# Shaping a nanobody for a Leptospira head-tail adaptor protein

The target is a head-tail adaptor protein from Leptospira, possibly a single domain of it. The site consists mainly of loops and strands, with a little helix.

Target sequence: MILSSLAQSLLPHRKNVSLFVKGPKAKDDNGEWHDSIAVRHDLIWPTTSVSSRQFQLSADGDYTTEDRNFFQLITEESLFDIKQGDEFLYKTTYFVVKDIKDMTEEAGYLRYVCKKKIPQTPPRTS

Starting nanobody: QVQLVESGGGLVQAGGSLRLSCAASGLTVDDYAMGWFRQAPGKEREFVAAILRSGITRYADSVKGRFTISRDNSKNTQYLQMNSLKPEDTAVYYCAASFGIPLKWQDGVDYWGQGTQVTVSS

The predicted pose of the binder on its target:
């Protein structure tokens, strides 16, 4: 599959990242809800810091250069199903998905706009 | 136990509309990628539509612009609104739920419904 010019510009930014897809909440035998168990995926996906231009264009204005974009390139037939609240790990820092920009038709990728997680608590995986 | 139960199928004239429903139990529809596949006689089961947990929708090219997938969390149900139906849409329609890898290929489906027949007469 031939990548668009925009998607090709992301290739130098591919890094080792981990995606944590949070599972459904569950009730225990006492009727109490549990936090979701996340499934971890180790991936090589483009990622960039949120730029000054990017947060100047945001209506919310909440982002800083500590926040990150993660990109899912549409070069395979299937997509990871990622939603707000799922998490990424890049190097030693966890990020939470806050917004999803679906550029699939325009550019052949999804952009996940993520805030640096506060506090830096790893997602539960077991 | 997870169950997906389809309803709303039937016979309709070409150009008509139907709305399929898939009521879920044992899972919450906004925690999964939800979708529809269909199988015509003598053909392989094929992807029709999906709605991801994020709310992003995907459609097979053959139904784009005519079908709309949606979900109603208060009823724990997903829907497929099928407009401008053609005889080529005749098939058994299956509700599907997937966690993790949505959706183009039936190998990623974790739970299936039993199917509902849709027949479009010319």
């Amino acid at each position: 599959m031939i990548l668009s010019s925009l998607a090709q510009s992301l290739l130098p930014h591919r890094k080792n990242v981990s995606l944590f897809v949070k599972g459904p909440k569950a009730k225990d035998d006492n009727g109490e809800w549990h936090d979701s168990i996340a499934v971890r995926h180790d991936l090589i996906w483009p990622t960039t810091s949120v730029s000054s231009r990017q947060f100047q264009l945001s209506a919310d204005g909440d982002y800083t250069t500590e926040d990150r974009n993660f990109f899912q390139l549409i070069t395979e037939e299937s997509l990871f199903d990622i939603k707000q609240g799922d998490e990424f790990l890049y190097k030693t820092t966890y990020f939470v998905v806050k917004d999803i920009k679906d550029m699939t038709e325009e550019a052949g990728y999804l952009r996940y706009v993520c805030k640096k997680k506060i506090p830096q608590t790893p997602p539960r995986t077991s | 136990q997870v169950q997906l139960v389809e309803s709303g199928g039937g016979l309709v004239q070409a150009g008509g509309s139907l709305r399929l429903s898939c009521a879920a139990s044992g899972l919450t529809v906004d925690d999964y990628a939800m979708g529809w596949f269909r199988q015509a006689p003598g053909k392989e089961r094929e992807f029709v539509a999906a709605i991801l947990r994020s709310g992003i929708t995907r459609y097979a090219d053959s139904v784009k612009g005519r079908f709309t997938i949606s979900r109603d969390n208060s009823k724990n149900t997903q829907y497929l609104q099928m407009n401008s139906l053609k005889p080529e849409d005749t098939a058994v329609y299956y509700c599907a739920a997937s966690f993790g890898i949505p959706l183009k290929w039936q190998d990623g489906v974790d739970y299936w419904g039993q199917g509902t027949q849709v027949t479009v007469s010319s």

All structures here, and the direction of every binding change, are computed predictions that no measurement has confirmed. Numbering runs sequentially along each chain rather than by an antibody scheme, and mutations are always in the binder.

## CDR1 and the neighboring loops

Binder D31 and Y32 rest against target P24, D31 forms a salt bridge with target K83, and K104 has no lasting contact. What do D31V, Y32M and K104Y do together? Predicted affinity is far lower, so the start remains the running best. No reliable pose emerges, though losing a charge pair and an aromatic ring against proline could both contribute.

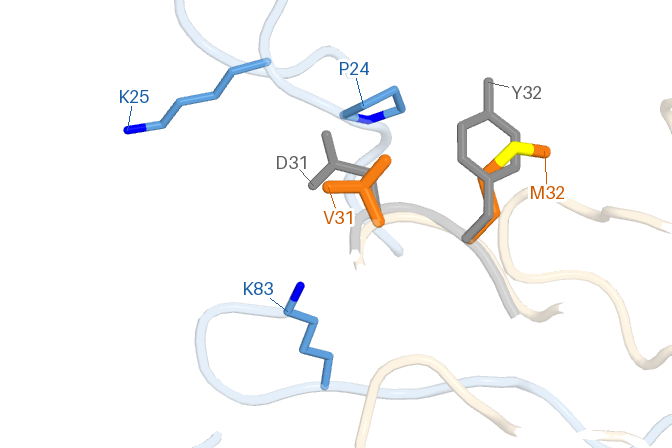
D31V and Y32M are shown with target P24, K25 and K83, with old side chains gray, new ones orange and target residues blue. These views use one predicted model apiece and draw its polar contacts as dashes; the discussion ignores those that don't recur across predictions.

What about Y32K with S54M, changing that same ring and a CDR2 serine that grazes target D81, I82 and I100? The pair ranks far lower and cannot be placed with confidence. Lysine may replace the ring poorly, or methionine may crowd the surface.

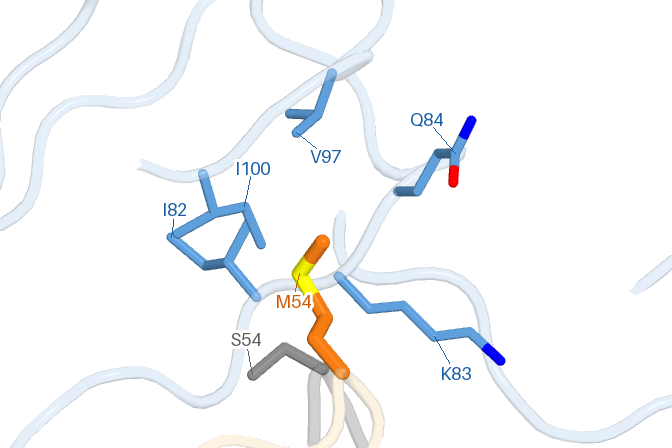
S54M is overlaid on the earlier pose, beside target I82, K83, Q84, V97 and I100.

Binder A33 lies against target D81, S54 brushes it, and W105 leans on target E77. How do A33H, S54E and W105G fare? They are computed to be strongly unfavorable. Without a dependable pose, crowding, repulsion between acids and lost tryptophan packing all remain possible causes.

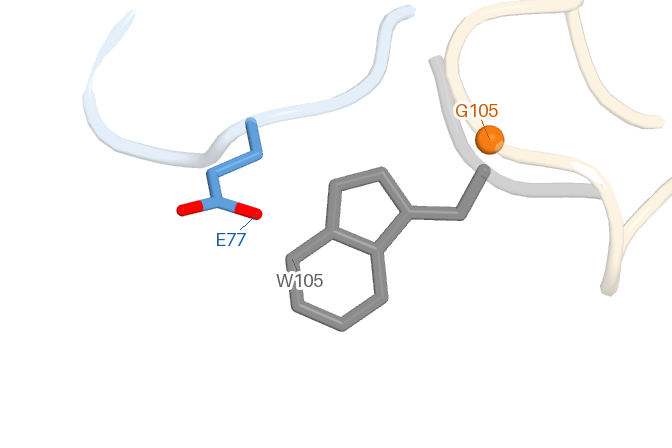
W105G is overlaid on the earlier pose, beside target E77.

## CDR3 and CDR2 around the target loops

In CDR3, I101 skims target L79, while Q106 and D107 make no persistent contact. What follows from I101T, Q106E and D107S? Predicted affinity is far higher, and this becomes the running best.

T101 lightly touches target L79, F80 and D81, and the other two positions still lack partners. Binder framework residue K64 gains a salt bridge to target E105, while binder D31 loses its bridge to target K83. The nanobody may settle differently, but the contacts do not single out a responsible mutation.

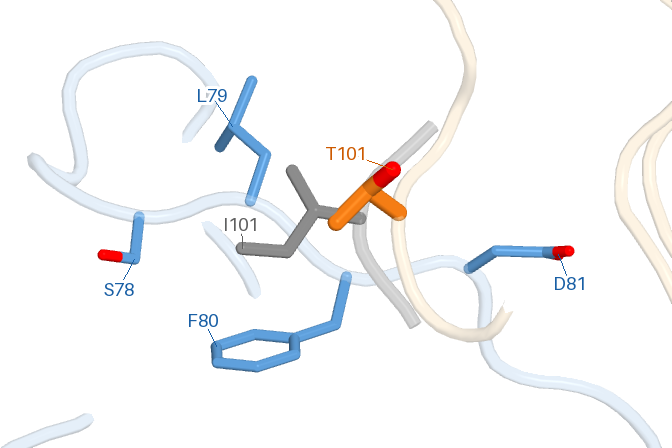
I101T appears with target S78, L79, F80 and D81.

Binder F99 covers target V21, K22 and G23, G100 shares a backbone hydrogen bond with target D81, and S107 has no steady partner. Where do F99R, G100Y and S107D rank? Far lower than the running best. Y100 keeps the bond and meets target V21, G23 and V39, while R99 lies against target P24. The added tyrosine contacts may not compensate for losing phenylalanine.

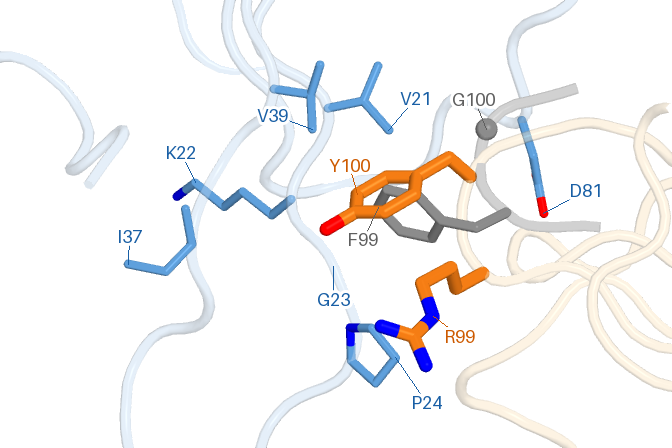
G100Y and F99R appear with target V21 to P24, I37, V39 and D81.

Binder D31, S54 and I56 now sit against target P24, K83 and D102, respectively. What happens with D31N, S54L and I56P? The set is predicted to be highly deleterious, and its placement is uncertain. Proline might distort CDR2, or leucine might be too bulky.

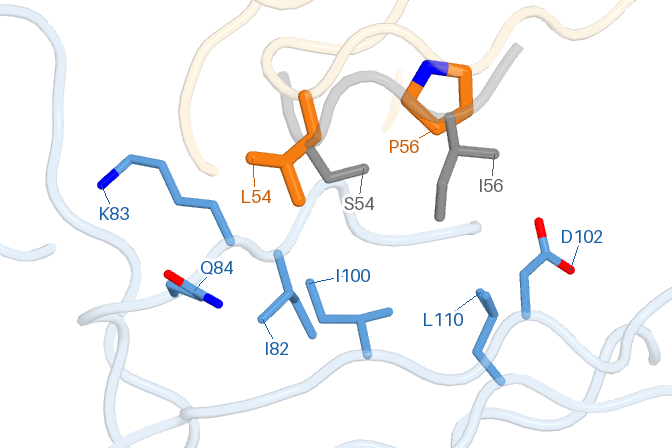
S54L and I56P are drawn with target I82, K83, Q84, I100, D102 and L110.

Suppose G100, bonded to target D81, and P102, resting on target L79 and F80, both turn polar: how do G100D and P102S compare? Predicted affinity is much lower. D100 touches target V21 and adds a hydrogen bond to target H41, while S102 bonds to the backbone of target L79. These bonds may not repay the cost of stripping water from polar groups and giving up proline's rigidity.

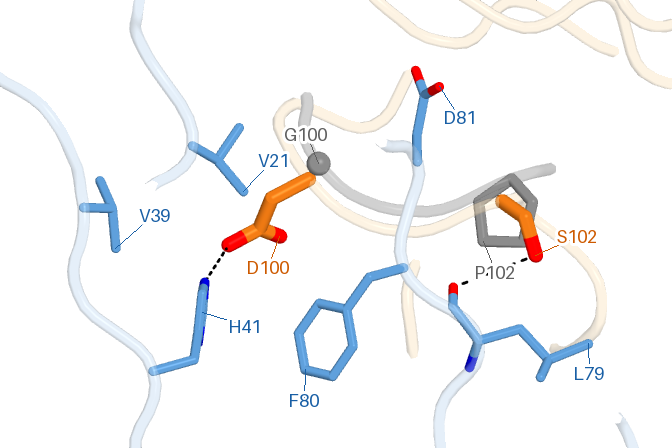
G100D and P102S are drawn with target V21, V39, H41 and L79 to D81.

Binder L52 in CDR2 contacts target D81, and F99 spans target V21 to G23. What do L52F and F99R bring? They are computed to be very unfavorable. F52 reaches target L79, F80 and D81, but R99 only grazes the surface. Binder I56 and R58 lose packing and K64 loses its salt bridge, suggesting that the disturbance spreads across the interface.

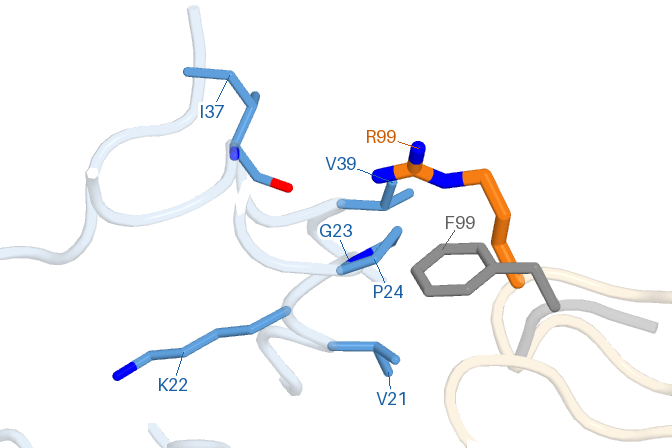
F99R is shown with target V21 to P24, I37 and V39.

And L103K, E106G and S107E, at CDR3 positions with no consistent target contact? This variant ranks far lower. K103 just brushes target S78 and L79, and binder P102 loses its packing against target L79. The contacts explain little of so large a change, though an altered loop shape is possible.

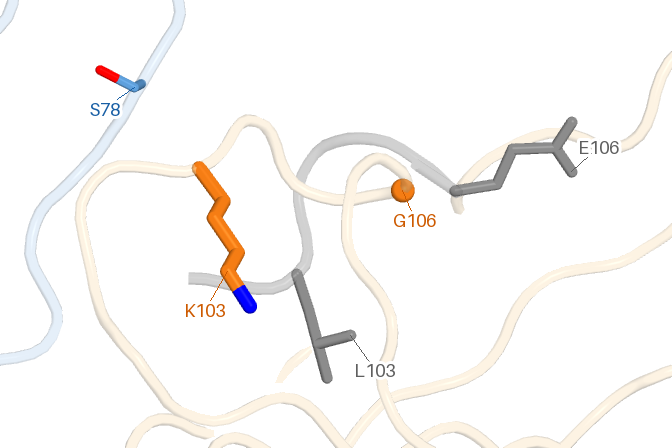
L103K and E106G appear with target S78, with the old binder overlaid on the new pose.

Binder G100 holds its backbone bond to target D81, while W105 now has no stable partner. What comes of G100P with W105K? The pair is predicted to be beneficial and is carried into the running best.

P100 keeps the bond and nestles against target F80, while K105 makes no lasting contact. Binder D31 gains a hydrogen bond to the backbone of target K25, and binder P102 reaches target D81. Proline may hold CDR3 in a suitable shape, although neither mutation is tested alone.

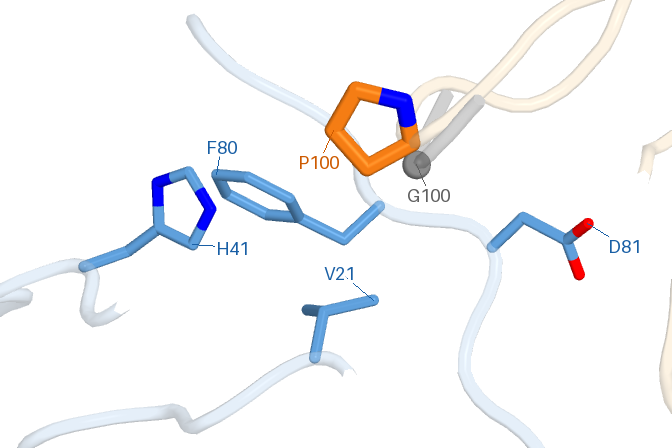
G100P is shown with target V21, H41, F80 and D81.

## Around target V21 and D81

Binder F99 now extends over target V21 to P24, and P100 meets target F80. How do F99S and P100H fare? Predicted affinity is lower. S99 retains only target P24, and H100 keeps the backbone bond but loses target F80. Reduced nonpolar packing is a likely reason.

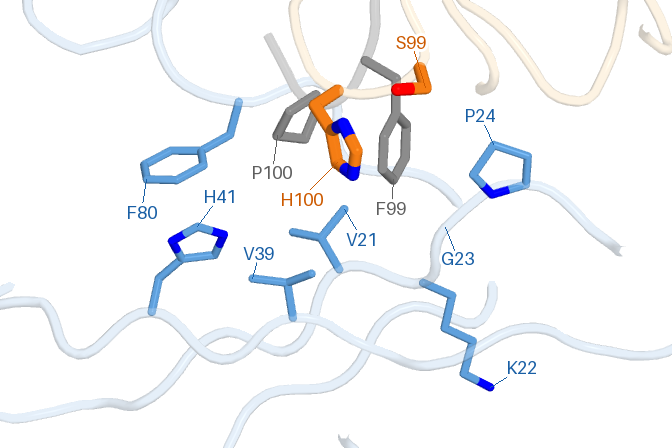
P100H and F99S appear with target V21 to P24, V39, H41 and F80.

In CDR2, R58 forms a salt bridge with target D102 and a hydrogen bond with target T104. What if R58K accompanies F99V, which replaces the ring over target V21 to P24? The combination is computed to be strongly unfavorable. K58 preserves both interactions, but V99 has no steady contact, and binder P100 loses its packing and backbone bond. This points toward valine loosening CDR3, without isolating it.

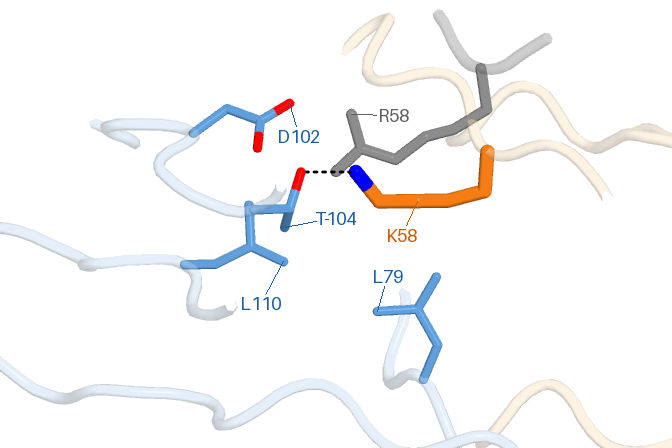
R58K is drawn with target L79, D102, T104 and L110.

Binder R53 in CDR2 forms salt bridges with target D81 and D86 and hydrogen bonds to the backbone of target K22 and D81. What do we get from R53N plus P100E, at the proline against target F80? The design ranks far lower, with no trustworthy pose. Asparagine cannot supply those salt bridges, and glutamate may be repelled by target D81.

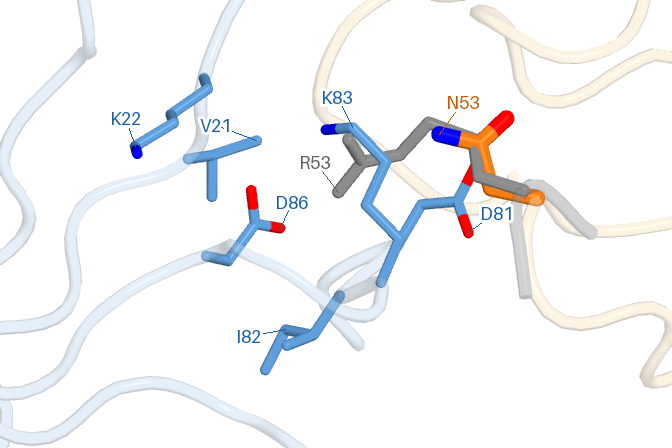
R53N is drawn with target V21, K22, D81, I82, K83 and D86.

How about L52V, F99D and P100L, where the old side chains meet target D81, V21 to P24, and F80, respectively? Predicted affinity is much lower. V52 still touches target D81, but D99 keeps only target P24, and L100 only its backbone bond. New salt bridges from binder R58 and K104 to target E77 apparently cannot offset the lost packing.

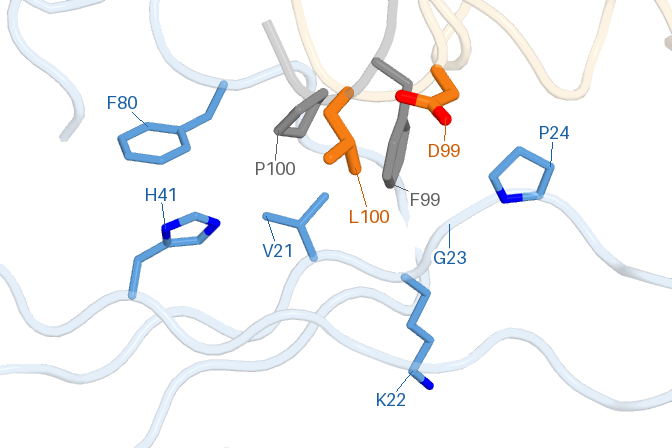
P100L and F99D appear with target V21 to P24, H41 and F80.

What do R53D and F99G do, replacing the partner of target D81 and D86 and the ring over target V21 to P24? They are predicted to be severely deleterious, and the complex cannot be modelled with confidence. Plausibly, aspartate repels the target's acids while glycine leaves the neighboring patch uncovered.

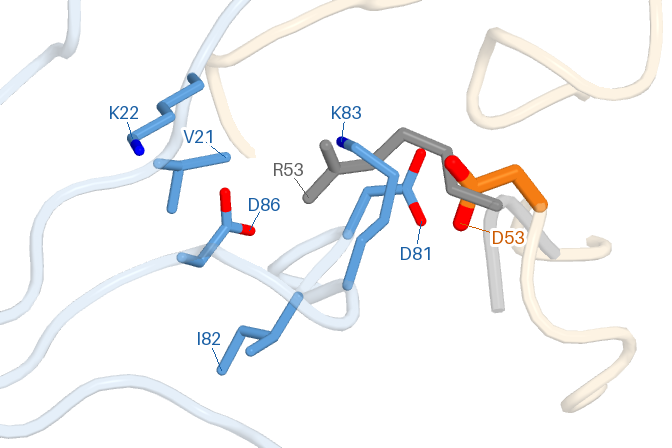
R53D is shown with target V21, K22, D81, I82, K83 and D86.

## The whole interface

The overall best design carries G100P, I101T, W105K, Q106E and D107S, all in CDR3. It ranks far higher than the start, and its interface is predicted with confidence.

Final sequence: QVQLVESGGGLVQAGGSLRLSCAASGLTVDDYAMGWFRQAPGKEREFVAAILRSGITRYADSVKGRFTISRDNSKNTQYLQMNSLKPEDTAVYYCAASFPTPLKKESGVDYWGQGTQVTVSS

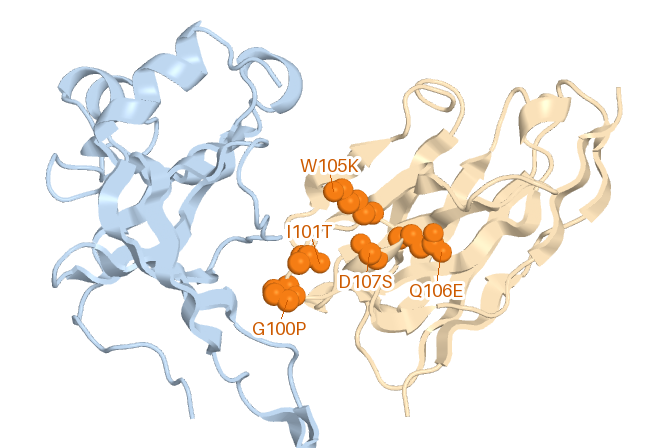
The final complex shows the target in pale blue and the binder in pale orange, with side chains that differ from the start as orange spheres.

So what does this target want? The predictions favor a binder that surrounds target D81, with arginine at binder position 53 pairing with target D81 and D86, leucine at 52 alongside, and a backbone bond from 100. They also favor phenylalanine at 99 over target V21 to P24, and prolines at 100 and 102 against the target's L79 to D81 stretch. Binder D31 and Y32 add support at target P24, while binder R58 and K64 offer positive charge to target D102 and E105.

Because the mutations come in groups, advice on single positions is an inference. The predictions argue against small or charged replacements at binder position 99, removing the charge at 53, replacing the ring at 32, enlarging 54, and trading nonpolar packing for extra polar bonds.